Scientist: A tyrosine on a loop marks this largely helical site on the target, a bacterial nucleotidyltransferase.

The target sequence is: MQDIRWQQRFDNLQSAYSRLQEAVAANKQAPDNQLIQMALIKSFEMTFELSWKTMKDYLKYNGIDVKLPREIIKQAFATDLITDGQMWMDMLEDRNLMAHTYDEARALEAIDHICRRYLAGLEQLHQYLCARLA

The starting minibinder, 63 residues long, is: MSRDERDIRRAWRLLLAGFHALWVIGDEDAARRYYREAEEIARRYAERNGLDFSLFEDDEDDQ

Backbone model:
Amino acid sequence: MQDIRWQQRFDNLQSAYSRLQEAVAANKQAPDNQLIQMALIKSFEMTFELSWKTMKDYLKYNGIDVKLPREIIKQAFATDLITDGQMWMDMLEDRNLMAHTYDEARALEAIDHICRRYLAGLEQLHQYLCARLA
Amino acid sequence: MSRDERDIRRAWRLLLAGFHALWVIGDEDAARRYYREAEEIARRYAERNGLDFSLFEDDEDDQ
Repeated sequence: MQDIRWQQRFDNLQSAYSRLQEAVAANKQAPDNQLIQMALIKSFEMTFELSWKTMKDYLKYNGIDVKLPREIIKQAFATDLITDGQMWMDMLEDRNLMAHTYDEARALEAIDHICRRYLAGLEQLHQYLCARLA
Repeated sequence: MSRDERDIRRAWRLLLAGFHALWVIGDEDAARRYYREAEEIARRYAERNGLDFSLFEDDEDDQ
């Protein structure tokens, strides 16, 4: 499976996800540390961007050519690439709110959602794609 | 408001401006400039306060 685009992007996603997991663990131990909060949000942005782009590349490799994030999430759910489509839509909404409002409070709310809920869906996608590398 | 508080608020706003530049506008060069500026402020804040900065850094962009 050399030079397969979704696999190349998945390598980058695995690295970004590892950094996100580290930041989430650090936030739990020091929840008021604003450097950790910013690092967490930065790594989440990178992980989310790489996630939907990896899903886009994977779907295209399998004959489904969709380009917009909401359509990609819909097709990923329809094809069982992801199991919780609503969680992925909620992640997209949190990302959009942060990008439009420039509001630290929205970022802190997103951190709570990431730590409590979003990691499970990110892990599910990771496991799905890992099984497809073989 | 203390210098530390001003710097942290500014770093947040620059980080979020980078997200806007990248996600809403599609200007990757502007986003990188915002991220670099936020990182520089956060690094100086961390140094002044003896805080670990490693989680914030990009491995390839670290100087």

How do they meet?

Colleague: Every structure and effect on binding here comes from computation, not experiment. The binder's first helix lays W12, L15, L16 and F19 across a surface running from target M38 to Y102. Its second helix touches target L35, and its tail loop reaches target R19 and K42. Each round makes replacements in the working design, the best binder so far, and only improvements carry forward.

Scientist: Could L16K with E39Q weaken the interaction?

Colleague: Yes, weakening is predicted. Binder L16 rests against target Y102 and D103, whereas lysine keeps only Y102, which binder H20 loses and W12 gains. Position 39, in the second helix, grazes target K42 either way. Position 16 may prefer a hydrophobic residue, though neither replacement is isolated.

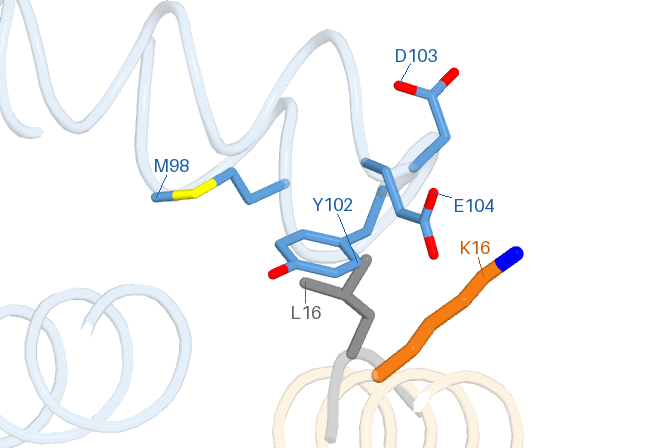
L16K is shown with the old side chain gray, the new one orange, and target M98, Y102, D103 and E104 blue. The close-ups each come from a single predicted structure, whose polar contacts are dashed; only those that persist from model to model count as bonds in the text.

Scientist: What is the impact of L15F, L22F, E39R and D58Y?

Colleague: Predicted binding strength decreases. The first-helix phenylalanines add packing on target I41 and E49, while binder R39 makes no lasting contact. However, target K42 loses its salt bridge to tail residue 58 and its hydrogen bond to binder F56's backbone, which may outweigh that packing.

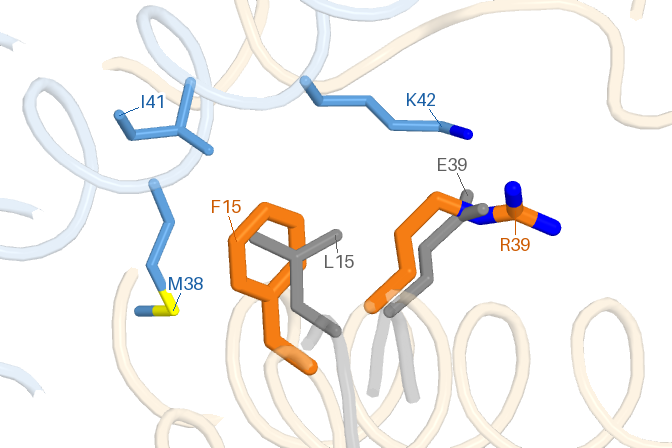
L15F and E39R are shown with target M38, I41 and K42.

Scientist: Is weaker binding predicted with I8T, L16Q, E57D and D58N?

Colleague: Yes, much weaker binding is predicted. The original residues touch target Q34, Y102, R19 and K42, but the variant cannot be placed reliably. Losing two hydrophobic side chains and a salt-bridging charge is a plausible cause.

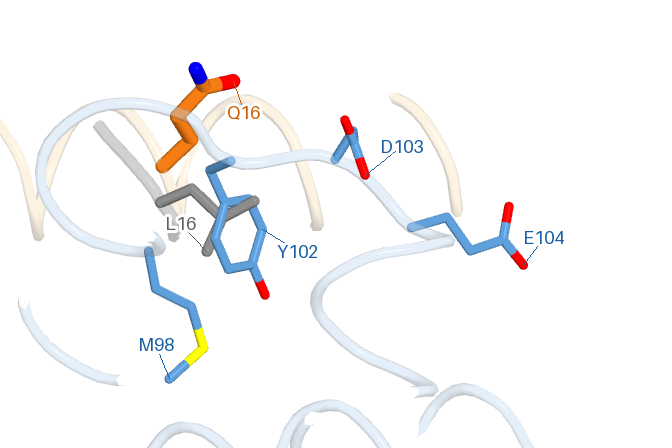
L16Q is shown with target M98, Y102, D103 and E104.

Scientist: Could W12Y with E47R loosen the binder's hold?

Colleague: Yes, a large loss is predicted. Binder W12 packs among target Q37, M38, I41, E104 and A107. Tyrosine keeps most of these, but hydrogen-bonds to target Q37 instead of Q34. Second-helix position 47 stays off the interface, so I suspect the smaller ring fills the site less well.

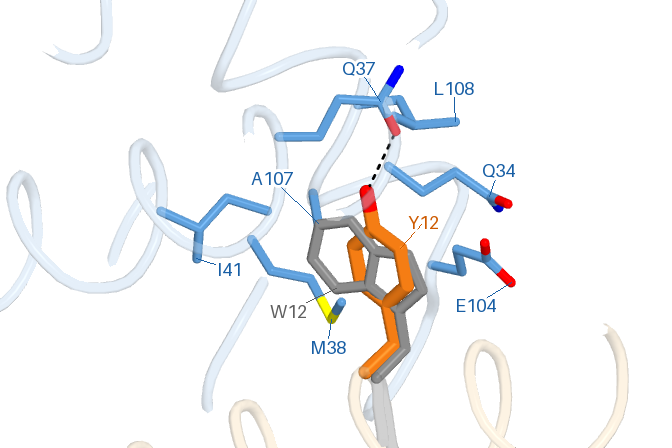
W12Y is shown with target Q34, Q37, M38, I41, E104 and A107.

Scientist: How does R13K affect binding?

Colleague: Predicted strength is essentially unaffected. Both positively charged side chains merely brush target Y102 from the first helix.

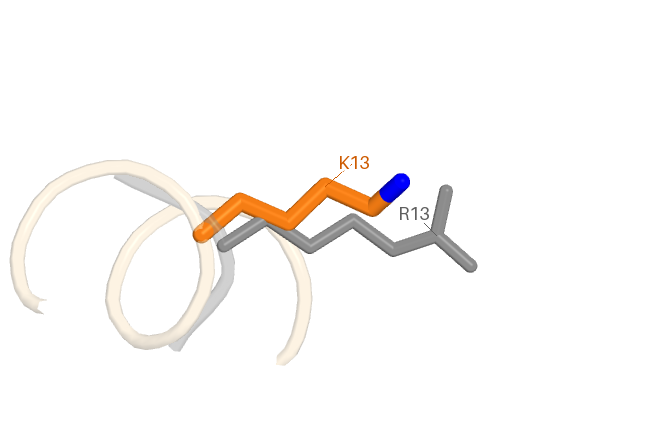
R13K is shown with no target residue near enough to draw.

Scientist: Would you expect D62F to bind less well?

Colleague: No, better binding is expected, and it joins the working design. This tail aspartate has no stable partner, whereas phenylalanine lies against target M46, a good hydrophobic match, and its backbone hydrogen-bonds to target R9. Binder D61 and Q63 also gain hydrogen bonds to target N12, though binder L55 loses one to target R19.

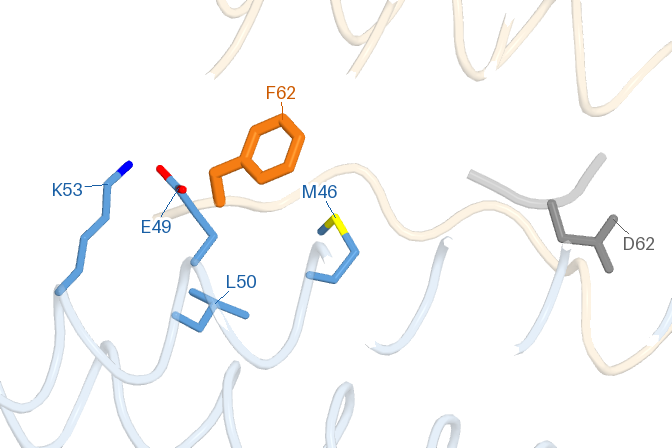
D62F is shown with target M46, E49, L50 and K53, the old binder overlaid on the new pose.

Scientist: Could F19W, Y45V, D52Y and D61Y weaken the interaction?

Colleague: Yes, the predicted weakening is large. Binder W19 trades target I41 for R95, and binder H20 loses its hydrogen bond to target A99, perhaps because the bigger ring displaces the helix. Binder Y61 swaps a hydrogen bond to target N12 for packing on A16 and M46. Position 45 still touches target L35, while position 52 loses its faint contact.

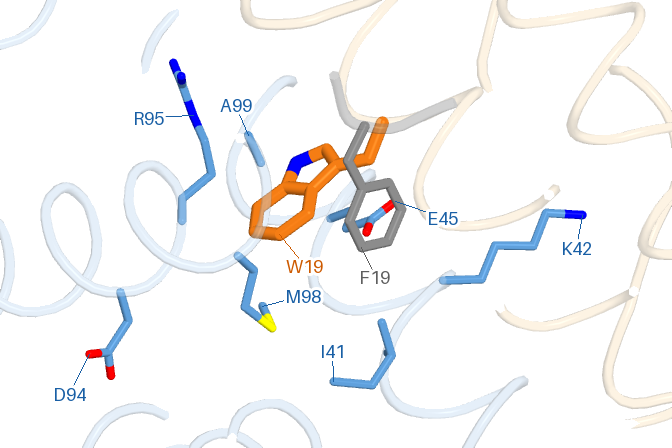
F19W is shown with target I41, E45, R95, M98 and A99.

Scientist: What do L16Q and D52Y do to binding?

Colleague: Computed binding strength falls sharply, and no dependable pose emerges. Binder L16 covers target Y102 and D103, while binder D52 only skims target L35, so polarity at position 16 is again the likelier cause.

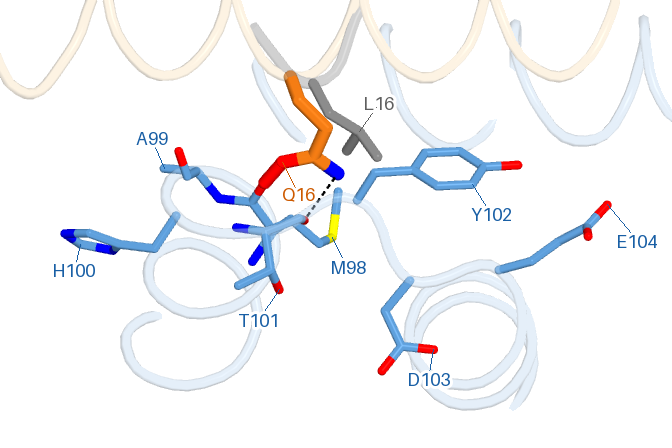
L16Q is shown with target residues M98 through E104.

Scientist: Is weaker binding expected with H20R and F62Y?

Colleague: Yes, weaker binding is expected. Binder R20 hydrogen-bonds to target Y102 instead of the A99 backbone. Binder Y62 still meets target M46, but the tail's hydrogen bonds to target R9 and N12 disappear. Either change could be responsible.

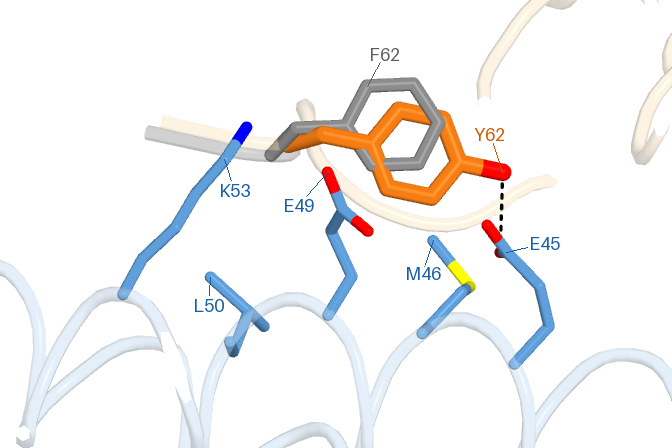
F62Y is shown with target M46, E49, L50 and K53.

Scientist: Could H20R with F56M weaken it?

Colleague: Yes, a steep drop is predicted, and the binder's position becomes uncertain. Binder H20 holds target A99 and Y102, while the tail's F56 covers target L35, M38 and A39. Disturbing both patches may remove too much support.

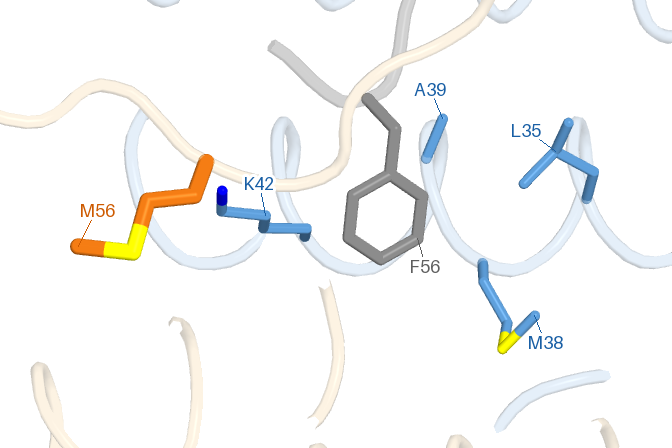
F56M is shown with target L35, M38, A39 and K42, the variant overlaid on the earlier pose.

Scientist: What is the impact of L15M with W23D?

Colleague: Predicted binding is about unchanged. Binder M15 adds target I41. At first-helix position 23, aspartate gives up tryptophan's contacts with target W52, P69, L92 and N96 and sits near the like charges of E45 and E49. Its salt bridge to target R95 may partly compensate.

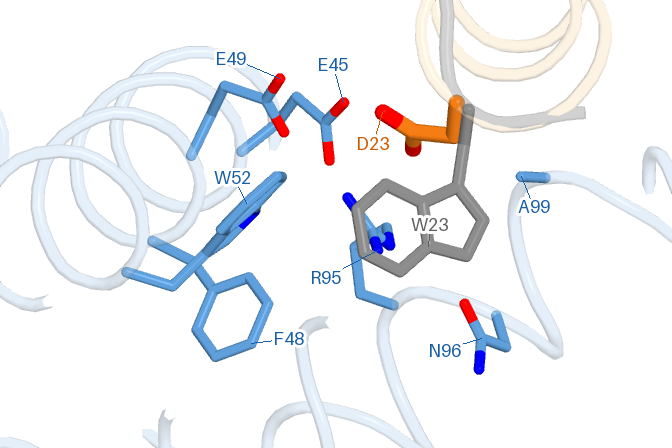
W23D is shown with target E45, E49, W52, R95 and N96.

Scientist: Would you expect A17S with L55G to bind less well?

Colleague: No, comparable binding is expected. Position 17 only grazes target Y102 either way. Glycine removes the tail leucine's packing on target E22 and A23, suggesting that this contact contributes little.

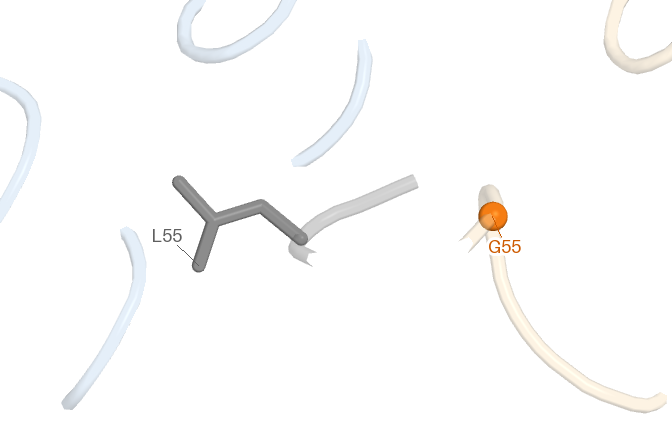
L55G is shown with the old binder overlaid on the new pose and no target residue near enough to draw.

Scientist: Could L16F weaken the interaction?

Colleague: Unlikely; it is predicted to stay similar. The ring keeps target Y102 and D103 and adds M98. Binder W12 and R13 gain contact with target Y102 as binder H20 loses it, possibly an even trade.

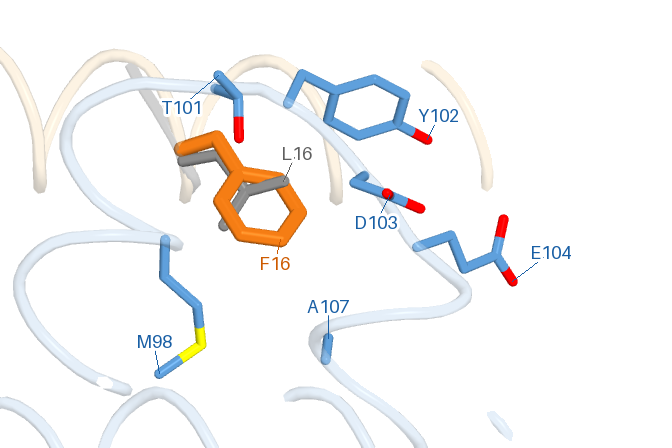
L16F is shown with target M98, Y102, D103, E104 and A107.

Scientist: What is the effect of L16F with F19M?

Colleague: Predicted binding strength increases, and both enter the working design. Binder M19 releases target I41 but keeps E45, M98 and A99, while binder F16 now also reaches target E104 and A107. Since L16F alone is neutral, F19M appears to matter, perhaps because flexible methionine lets the neighbouring ring settle.

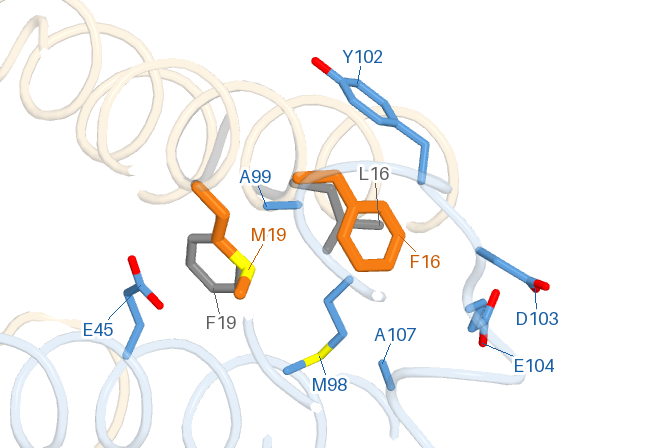
F19M and L16F are shown with target E45, M98, A99, Y102, E104 and A107.

Scientist: Is weaker binding predicted with L15M, F53A, D58N and E60I?

Colleague: No, comparable binding is predicted. Binder I60 exchanges a salt bridge with target K42 for packing on A16, R19 and M46, while binder N58's backbone bonds to that lysine. Binder M15 adds target I41, and binder A53 loses a marginal touch on target L35. Gains and losses seem to cancel.

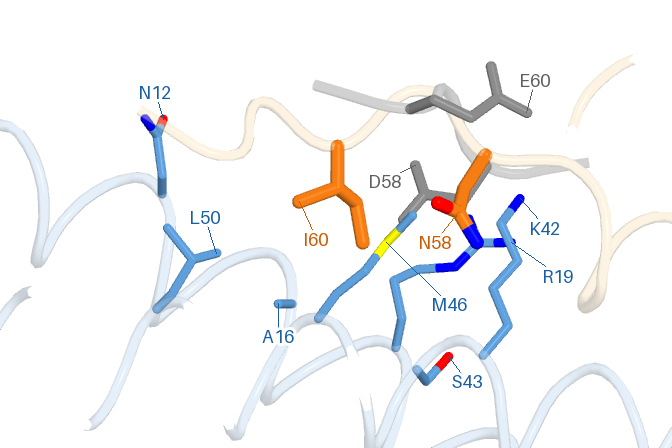
E60I and D58N are shown with target A16, R19, K42 and M46, the old binder overlaid on the new pose.

Scientist: Could L51E weaken binding?

Colleague: Unlikely; the prediction stays similar. This loop position trades packing on target L35 for a hydrogen bond to N33, apparently of similar worth.

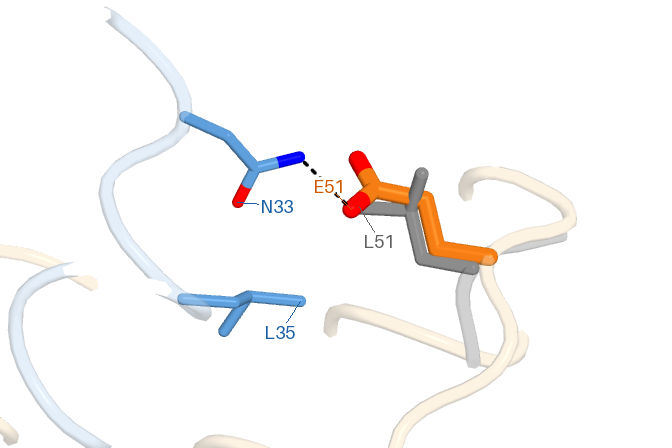
L51E is shown with target N33 and L35.

Scientist: How do A42L and E57P affect binding?

Colleague: Modelled binding strength increases, so both are kept. On the second helix, leucine reaches target L35 and M38, where alanine hardly makes contact. In the tail, glutamate only skims target K42, whereas proline nestles against A39, K42, S43 and M46 and may stiffen the loop. Either or both could supply the gain.

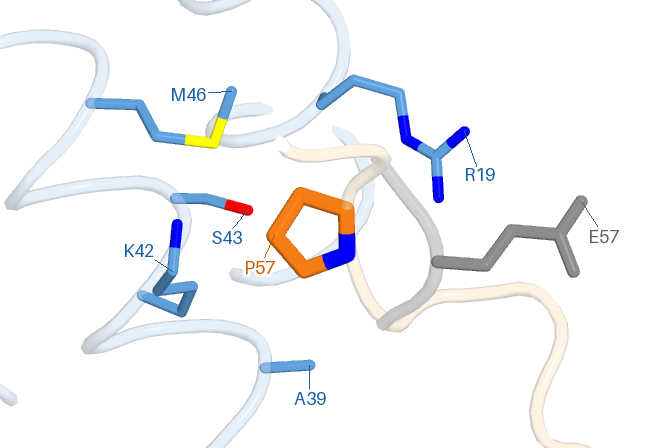
E57P is shown with target R19, A39, K42, S43 and M46.

Scientist: Would you expect L22K, W23Y, E39R and L51E to bind less well?

Colleague: No, better binding is expected, and all four carry forward. Binder Y23 leaves target F48, P69, L92 and N96, keeps R95, packs against E45 and E49, and hydrogen-bonds to E45. Binder K22 loses leucine's packing on target E49, though its charge may suit this acidic patch. Binder E51 bonds to target N33, and binder R39 has no lasting partner. No single replacement can take the credit.

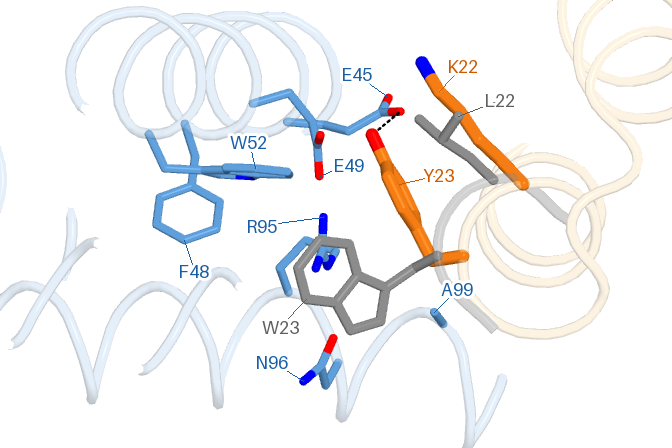
W23Y and L22K are shown with target E45, F48, E49 and R95.

Scientist: Could F16V, H20N, Y23Q and L42V weaken the interaction?

Colleague: Yes, weakening is predicted. Binder V16 retains only target Y102, and binder Q23 leaves target E45 and E49, hydrogen-bonding to R95. Binder N20 trades packing for a hydrogen bond to target A99, while binder V42 keeps leucine's partners. The smaller side chains probably cover too little surface.

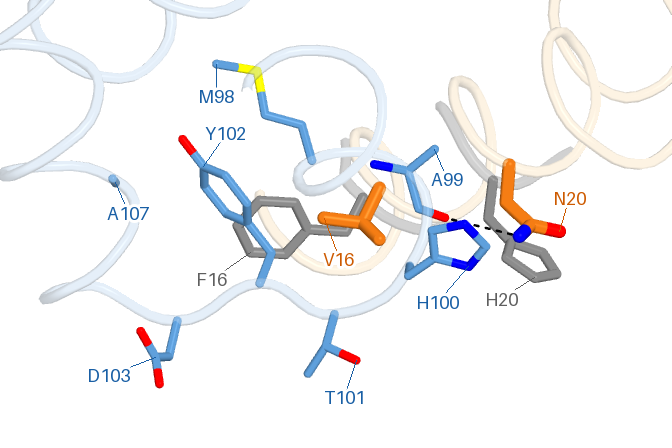
F16V and H20N are shown with target M98, A99, Y102, D103 and A107.

Scientist: Which design is best overall?

Colleague: The one carrying L16F, F19M, L22K, W23Y, E39R, A42L, L51E, E57P and D62F, which is predicted to bind far better than the start.

Its sequence is: MSRDERDIRRAWRLLFAGMHAKYVIGDEDAARRYYREAREILRRYAERNGEDFSLFPDDEDFQ

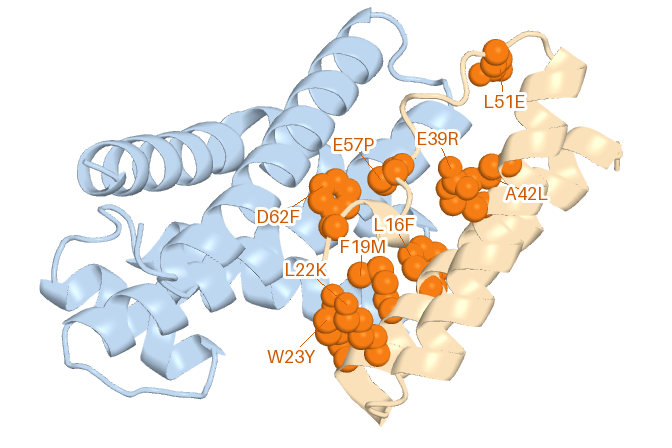
The final complex is shown with the target pale blue, the binder pale orange, and side chains that differ from the start as orange spheres.

Scientist: What does this target want from a binder?

Colleague: The predictions favor a hydrophobic first-helix face: tryptophan at 12 against target M38 and I41, phenylalanine at 16 beside target Y102, paired with methionine at 19, and histidine at 20 by target A99. Position 23 is more tolerant, with tyrosine suiting target E45. They also favor nonpolar cover elsewhere: leucine at 42 and phenylalanine at 56 over target M38, and proline at 57 and phenylalanine at 62 around target M46.

They disfavor polar or small residues at 16, tyrosine at 12, tryptophan at 19 and arginine at 20, although each of those warnings comes from rounds with several replacements.